# Changes to an antibody Fv directed at Staphylococcus aureus SAV0488

The starting design is an antibody Fv modelled against the β-strands and both chain ends of the UPF0213 protein SAV0488 from Staphylococcus aureus.

Target sequence: MDSHFVYIVKCSDGSLYTGYAKDVNARVEKHNRGQGAKYTKVRRPVHLVYQEMYETKSEALKREYEIKTYTRQKKLRLIKER

Starting design: VH: QVQLVQSGAEVKKPGASVKVSCKAFGYTFTRVYLHWVRQAPGQGLEWVGWIYPSSGRTNYAQKFQGRVTMTRDTSISTAYMELSRLRSDDTAVYYCARGKGGYNPFSGFAYWGQGTMVTVSS VL: DIQMTQSPSSVSASVGDRVTIACRASQSVYTYLNWYQQRPGKAPQLLIYAADNLQSGVPSRFSGSGSGTDFTLTINSLQPEDFATYYCQQSLNLTATFGGGTKLEIK

Modelled complex:
């Protein structure tokens, strides 16, 4: 049975990046090698600050989309209350 | 108020099994991960595993793989931990514990049951 | 698996003292580090979550700091009720690992 994660990293400029992964640690390492996303490549290093786990990819992708609509303030609240 | 109420103390012989219950109050039982943690007399805390009551999905510490089974009955908001092939070093207080909330097992354990003493002696 | 090491294993202190307790992870847990207090005969209680956030109802004399592998719990101006055992715990991965504990005793 697979696990599906939605995560947030904090970038070097303080910005927040939301993503989906099956292996969050591996994905964060890929970001820091400059092989992740265009946004994070130029804002390295990045650090994991939040994650959620879902049993299906569909649930995870829906949640990722929802979190991407959040303001920075709402994302920070989510991170603090984890 | 969130409350976790556990079954009473158990005395078992080596080789037997024990099943501890944890009844949840004051929150939606199916939506929050429930953890089990044990503590041998005079020793530290040891994580046993978690169950997600909605799906029944479990994750066990490697040490307990093959001996522990976590289940639940959602109709009575109750989780169970069964440990088989008991040894004297399984003597411990067994706690159920719940995270702060949310759909993930990554939070600190904000709510704890009162503990269930399981004594394994010959 | 992620190993958690606490130091010291015990400490003697007086009411009013300041105490620090260290916790080290074998690999980065980012800020997924929690602290618990356990009084004799009682279940543990969450003190600090996500490295430095006080749980509701916890007195402000408790504070947490650190990220990555090195973390500290600080208790300012110890009170009689603070004599207990303290545990750190990582919650980064799908397993949870506790430190060995630090027993805080009255001097």

Numbering runs sequentially along each chain, and binder residues are labelled heavy or light. Heavy Y33, W50, P105 and F106 gather around target M53 with light L94. Light Y30 and Y32 rest on target L48, while hydrogen bonds reach target S3, Q51, E55 and R82. All structures and binding effects here come from computation, not experiment.

## 1. CDR-H3 and CDR-L1

Heavy G101S changes a residue with no steady contact. Light Y32F removes the hydroxyl from a tyrosine that lies against target L48 and R82 and hydrogen-bonds to the Q51 backbone. With both, the binder is predicted to bind more tightly, and this variant becomes the template for further changes.

Light F32 lies along target L48 through Q51, while heavy S101 makes no steady contact. A nonpolar ring may suit this strand better, although neither change is tested alone.

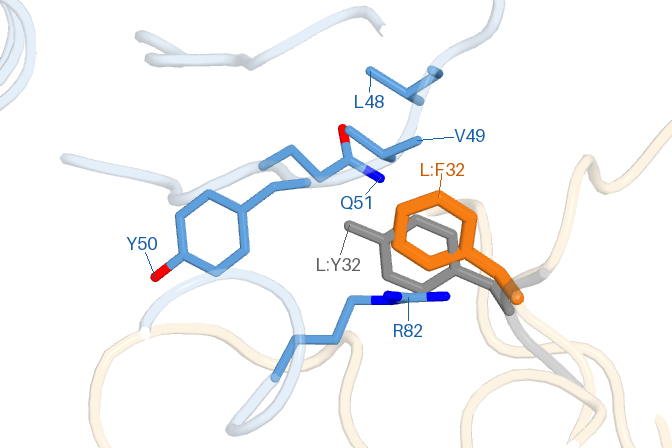
Light Y32F beside target L48 through Q51 and R82, with the old side chain gray, the new one orange and target residues blue. Each close-up shows one of several predicted models, with close polar atoms joined by dashes; the text counts only contacts that most of the models share.

## 2. CDR-L1 and CDR-L3

Light Y30H, T31W and L94E replace, respectively, a ring on target H47 and L48, a hydrogen-bond partner of R82, and a leucine against F5 and M53. The predicted effect is strongly unfavorable, and the template stands.

No reliable binding arrangement emerges. Burying a charge beside nonpolar target F5 and M53 is one plausible cost.

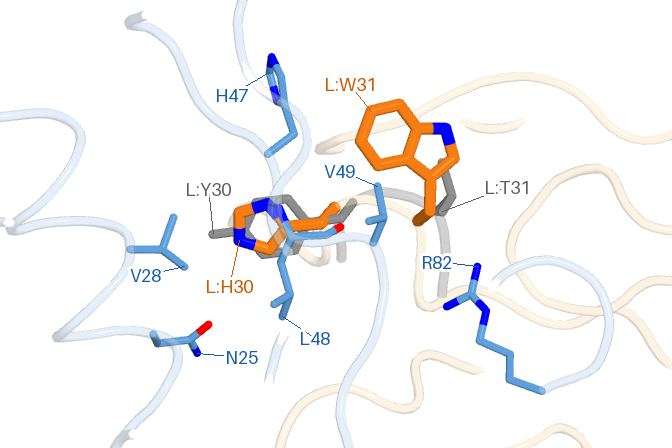
Light Y30H and T31W near target H47, L48 and R82.

## 3. CDR-H2 and CDR-L3

Heavy R57Y replaces an arginine hydrogen-bonded to target S3 and the D2 backbone. Light L92H changes a residue whose backbone bonds to target Q51. Together they render the binder far less potent in predicted binding, and are dropped.

The binder's placement becomes uncertain. Tyrosine probably cannot reproduce arginine's spread of hydrogen-bond donors, though the histidine may also contribute.

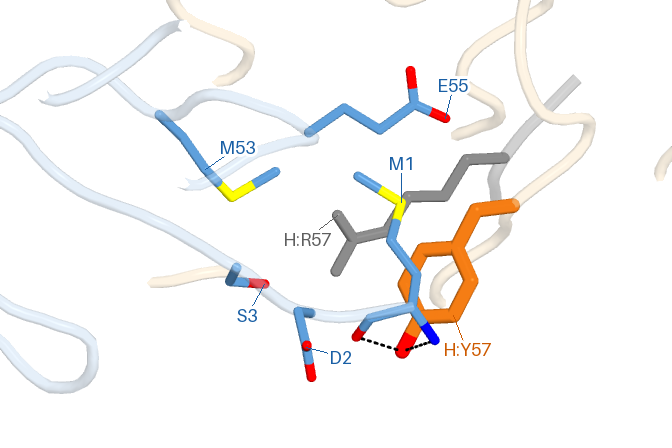
Heavy R57Y near target M1, D2 and S3.

## 4. CDR-H3

Heavy S107T alters a residue that grazes target R82, and heavy G108A one without steady contact. Once they are adopted, the binder is expected to bind slightly more tightly, giving a new template.

Heavy T107 now rests against target R82 and heavy A108 brushes it, while light T31 loses its backbone hydrogen bond there. The added methyl groups may modestly improve packing.

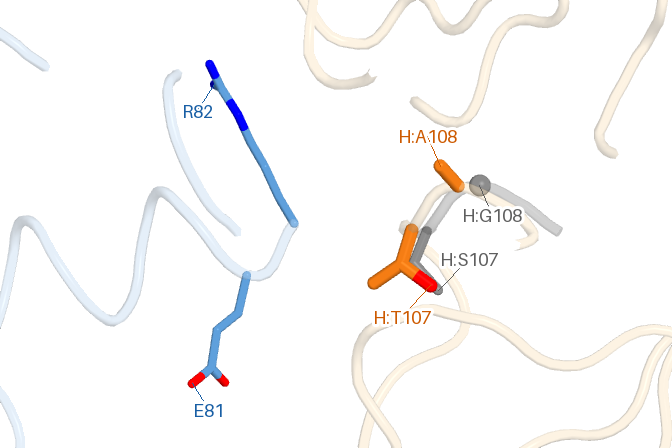
Heavy S107T and G108A beside target E81 and R82.

## 5. CDR-H3, CDR-L1 and CDR-L3

Heavy A108Y enlarges a residue brushing target R82. Light Y30V removes a ring from target V28, H47 and L48, and light L92Q alters the residue backbone-bonded to target Q51. With these changes, the modelled binder appears to bind far less tightly. The template is kept.

Heavy Y108 engages target E81 and R82, but light V30 and Q92 only skim the strand, and heavy F106 leaves target M53. The new contacts apparently cannot repay those losses.

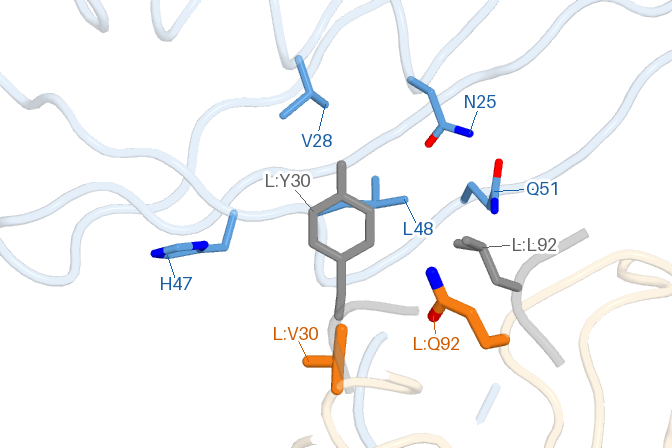
Light Y30V and L92Q near target V28, H47, L48 and Q51.

## 6. CDR-H3 and CDR-L1

Heavy Y103F alters a ring against target E52, and light F32E replaces one covering target L48, V49, Y50 and R82. The computed effect is unfavorable, so neither is retained.

Heavy F103 touches target Y50 and E52. Light E32 forms a salt bridge with target R82 but gives up the strand packing, which is probably worth more.

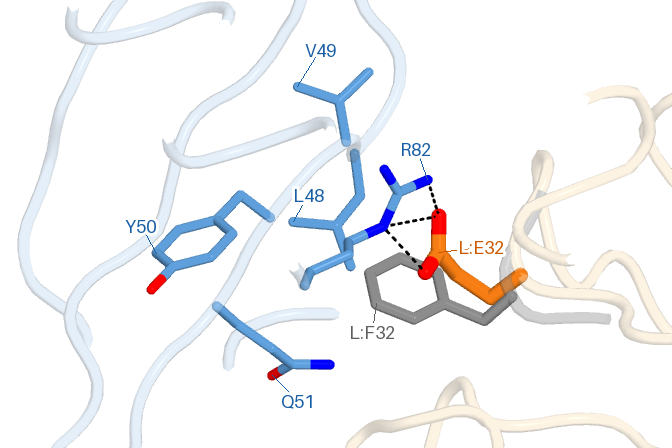
Light F32E beside target L48 through Q51 and R82.

## 7. CDR-H3 and CDR-L3

Heavy Y103G removes the ring against target E52, while heavy G102P and light A96S change residues without steady contacts. They render the binder more potent in predicted binding, and all join the template.

None of the new residues steadily touches the target. However, heavy S101 gains contacts with target E81 and R82, and heavy F106 with target E52, while heavy P105 eases off target M53. Rigid proline beside flexible glycine may reshape the loop.

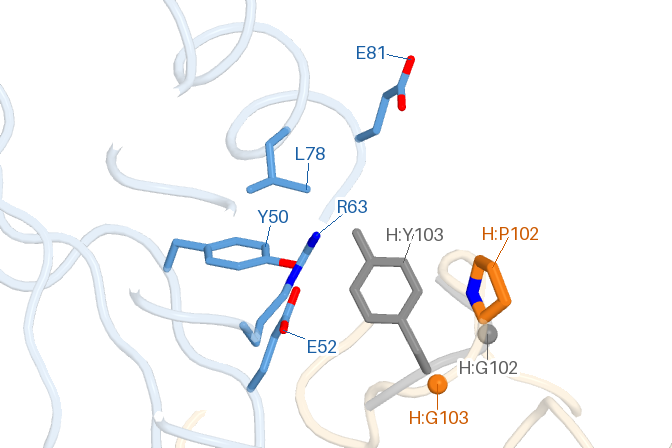
Heavy G102P and Y103G near target Y50, E52 and E81.

## 8. CDR-H3

Heavy P105L replaces a proline in marginal contact with target M53. Once it is adopted, the binder is predicted to bind more tightly, and the template takes the leucine.

Heavy L105 also only grazes target M53. Heavy N104 gains a hydrogen bond to target Y50, while heavy S101 loses one to the target E81 backbone. The benefit belongs to this single change and may come from freeing the loop backbone.

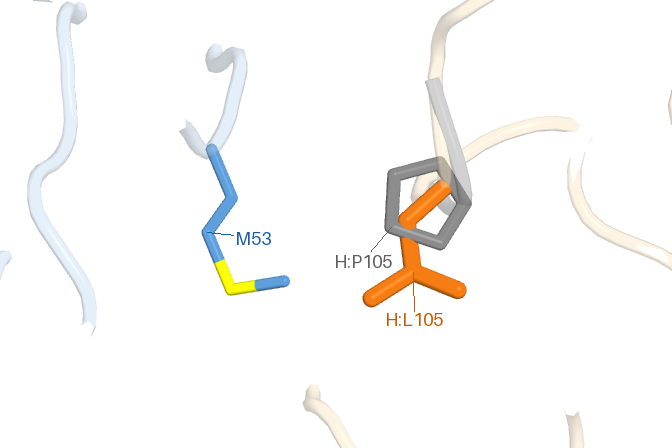
Heavy P105L beside target M53.

## 9. CDR-H1

Heavy R31D and L34M change residues with no lasting target contact. With them, the modelled binder appears to bind about as tightly, and the template stays.

Neither new residue engages the target, which may explain why even a charge reversal is tolerated. Elsewhere, target E55 exchanges a hydrogen bond from heavy S55 for a salt bridge with heavy R57.

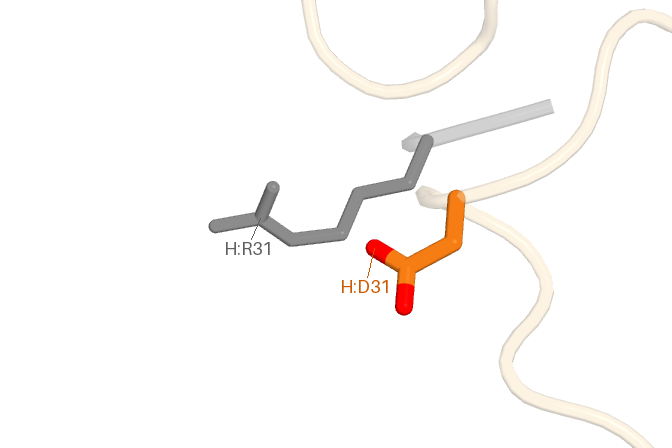
Heavy R31D, with no target residue close enough to draw.

## 10. CDR-H1 and CDR-L3

Heavy Y33F alters a ring on target M53, and light L92N replaces the leucine backbone-bonded to target Q51. The predicted effect is unfavorable, and both are set aside.

Both contacts persist, and light N92 adds a side-chain hydrogen bond to target Q51. The contacts do not explain the decline.

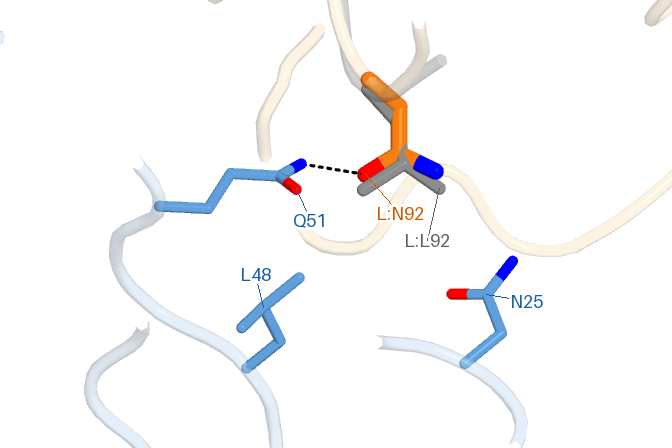
Light L92N near target N25, L48 and Q51.

## 11. CDR-H3 and CDR-L3

Heavy L105P restores proline where leucine grazes target M53, and light L92V shortens the residue backbone-bonded to target Q51. The pair renders the binder less potent in predicted binding and is not kept.

Those contacts survive, but heavy N104 loses its bond to target Y50. This mirrors variant 8 and suggests a cost from proline, without clearing valine.

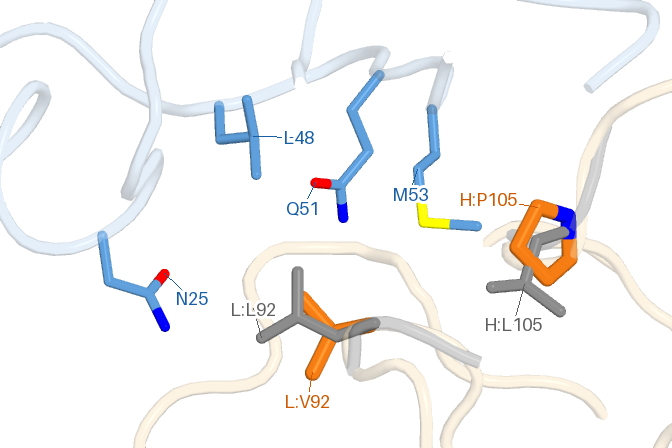
Light L92V and heavy L105P near target L48, Q51 and M53.

## 12. CDR-H3

Heavy L105P and T107S change residues lightly touching target M53 and R82, respectively. Once they are introduced, the binder is expected to bind more loosely, so the template holds.

Heavy P105 sits more fully against target M53, and heavy S107 still brushes target R82. Heavy N104 loses its bonds to target Y50 and Q51, again suggesting that loop shape outweighs the proline's own contact.

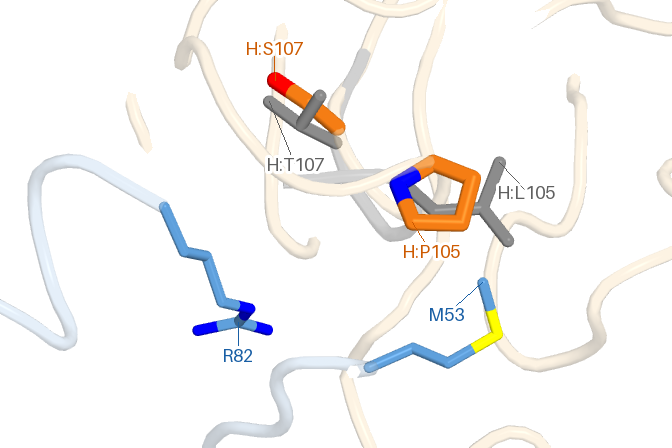
Heavy L105P and T107S with target M53 and R82.

## 13. CDR-H1 and CDR-L3

Heavy L34M and light T95S alter residues without steady contacts, while light N93S shortens one that skims target N25. With these, the modelled binder appears to bind about as tightly, and the template is unchanged.

None of the new residues holds a contact, and heavy S101 shifts from target R82 to E81. The changed positions seem peripheral to binding.

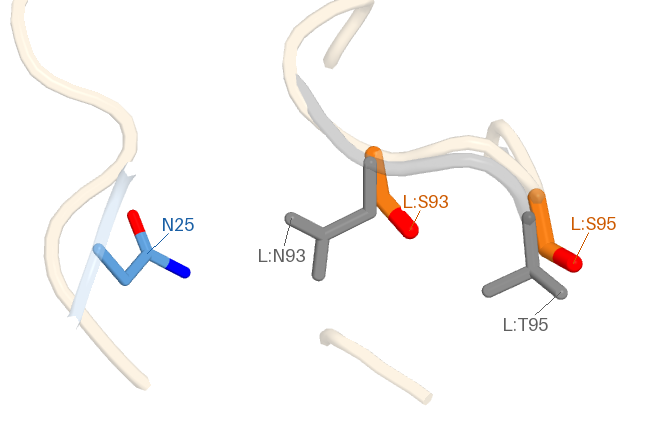
Light N93S and T95S near target N25.

## 14. CDR-H3 and CDR-L3

Heavy K100N changes a lysine grazing target E81 and R82, and heavy L105W a leucine grazing target M53. Light L92N again alters the backbone partner of target Q51. The computed effect is strongly unfavorable, and none is retained.

The complex cannot be modelled reliably. Tryptophan may crowd the loop, but its effect is inseparable from the lost charge and the light-chain change.

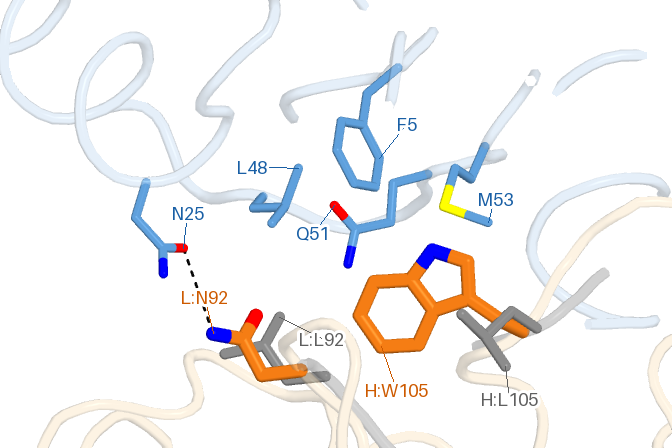
Light L92N and heavy L105W near target F5, Q51 and M53.

## 15. CDR-H2, CDR-H3 and the light framework

Heavy W50L removes a ring pressed against target M53, and heavy L105M alters a fainter contact there. Light Y49W enlarges a residue brushing target K80 and R82. They render the binder far less potent in predicted binding and are discarded.

No dependable pose results. Thinning the aromatic cover around target M53 is one possible cause.

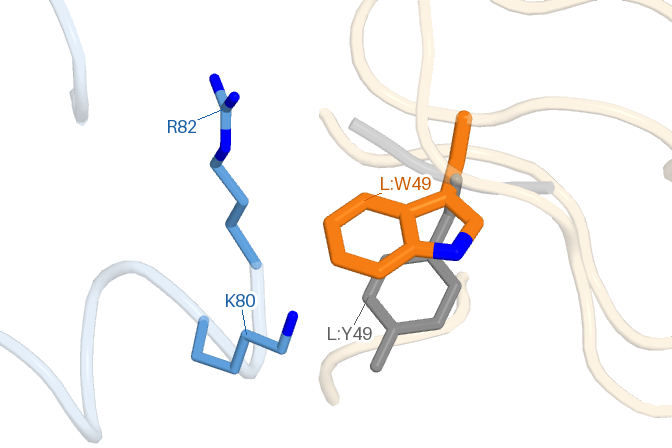
Light Y49W beside target K80 and R82.

## 16. CDR-H1 and CDR-H3

Heavy Y33F, P102A and T107S change, respectively, a ring on target M53, a proline without steady contact, and a threonine skimming target R82. Once they are made, the binder is predicted to bind slightly more loosely. The template remains.

Heavy F33 keeps its packing, and heavy S107 hydrogen-bonds to the target R82 backbone, but light F32 loses contact with that arginine. Heavy A102, still off the target, may leave the loop less ordered.

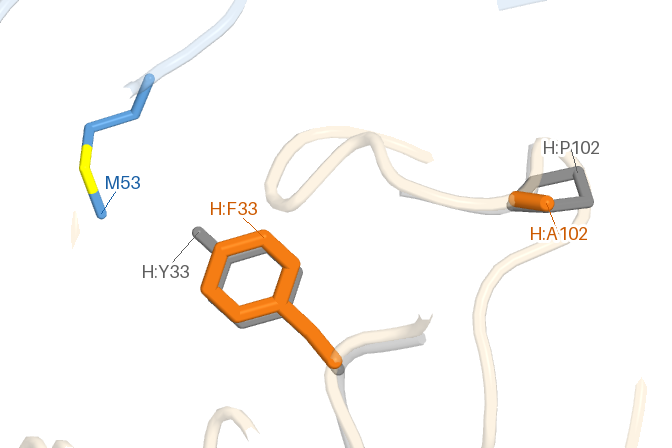
Heavy Y33F and P102A with target M53.

## 17. CDR-H2, CDR-H3 and CDR-L1

Heavy R57W replaces the arginine contacting target M1, D2, S3 and M53, and heavy K100D reverses a charge near target E81 and R82. Light F32S removes the ring spanning target L48 through Q51 and R82. With these changes, the modelled binder appears to bind far less tightly, and none carries forward.

Its position on the target is uncertain. Disturbing two broad contacts while placing an acid near target E81 probably accounts for this.

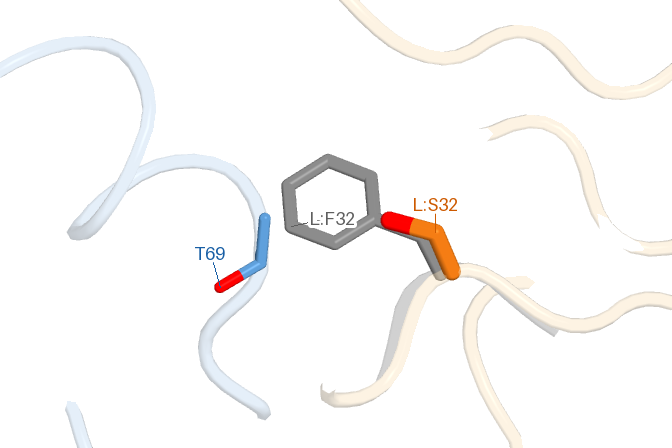
Light F32S near target T69, with the old binder laid onto the new pose.

## 18. CDR-H3 and CDR-L3

Heavy S101W enlarges a residue against target R82, and light N93Q lengthens one grazing target N25. The predicted effect is roughly neutral, leaving the template in place.

Heavy W101 spreads over target K80 through R82, while light Q93 makes no steady contact. Heavy N104 loses its bonds to target Y50 and Q51, so gains and losses may cancel.

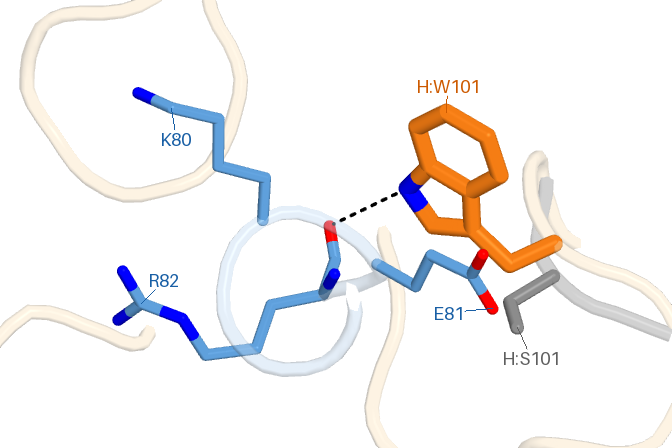
Heavy S101W beside target K80, E81 and R82.

## 19. CDR-H3 and CDR-L1

Heavy S101G removes a side chain touching target R82, and light F32Y adds a hydroxyl to the ring along target L48 through Q51 and R82. This reversal of variant 1 renders the binder far less potent in predicted binding and is not adopted.

Heavy G101 has no steady contact. Light Y32 regains its bond to the target Q51 backbone but leaves V49, Y50 and R82, and heavy N104 loses its strand bonds. Broad packing seems preferable, though either change could be responsible.

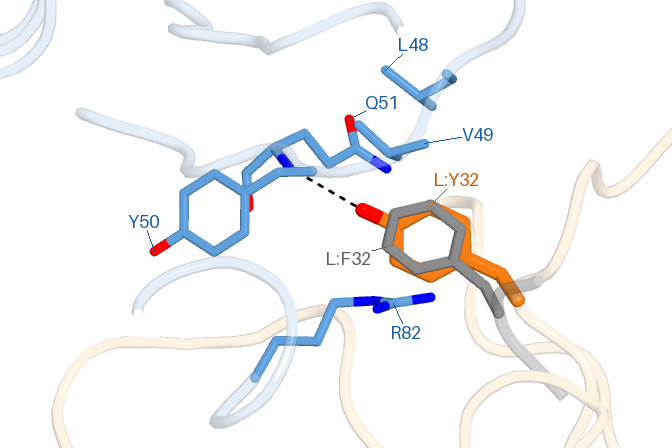
Light F32Y beside target L48 through Q51 and R82.

## The best design and what the target favors

Variant 8 is the best overall, with a confidently modelled interface and far better predicted binding than the start. It carries heavy G101S, G102P, Y103G, P105L, S107T and G108A, with light Y32F and A96S.

Final design: VH: QVQLVQSGAEVKKPGASVKVSCKAFGYTFTRVYLHWVRQAPGQGLEWVGWIYPSSGRTNYAQKFQGRVTMTRDTSISTAYMELSRLRSDDTAVYYCARGKSPGNLFTAFAYWGQGTMVTVSS VL: DIQMTQSPSSVSASVGDRVTIACRASQSVYTFLNWYQQRPGKAPQLLIYAADNLQSGVPSRFSGSGSGTDFTLTINSLQPEDFATYYCQQSLNLTSTFGGGTKLEIK

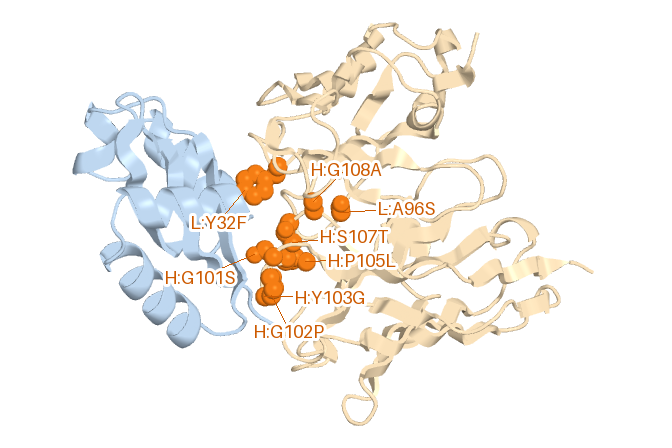
The final complex, with the target pale blue, the binder pale orange and side chains that differ from the start as orange spheres.

The predictions favor aromatic and nonpolar cover for target M53, supplied by heavy Y33, W50 and F106 and light L94. Along target H47 through Q51, they favor rings at light 30 and 32, particularly phenylalanine at 32. They also favor leucine at light 92, although its replacements always come with other changes. At the polar rim, heavy R57 bonds to target D2 and S3, heavy S55 to target E55, and light T31 to target R82.

In CDR-H3, the favored combination is heavy S101, P102, G103 and L105, with heavy N104 bonding to target Y50 and Q51. The predictions argue against proline at heavy 105, and against combinations that put acids on the nonpolar patches or trade strand packing for extra polar contacts.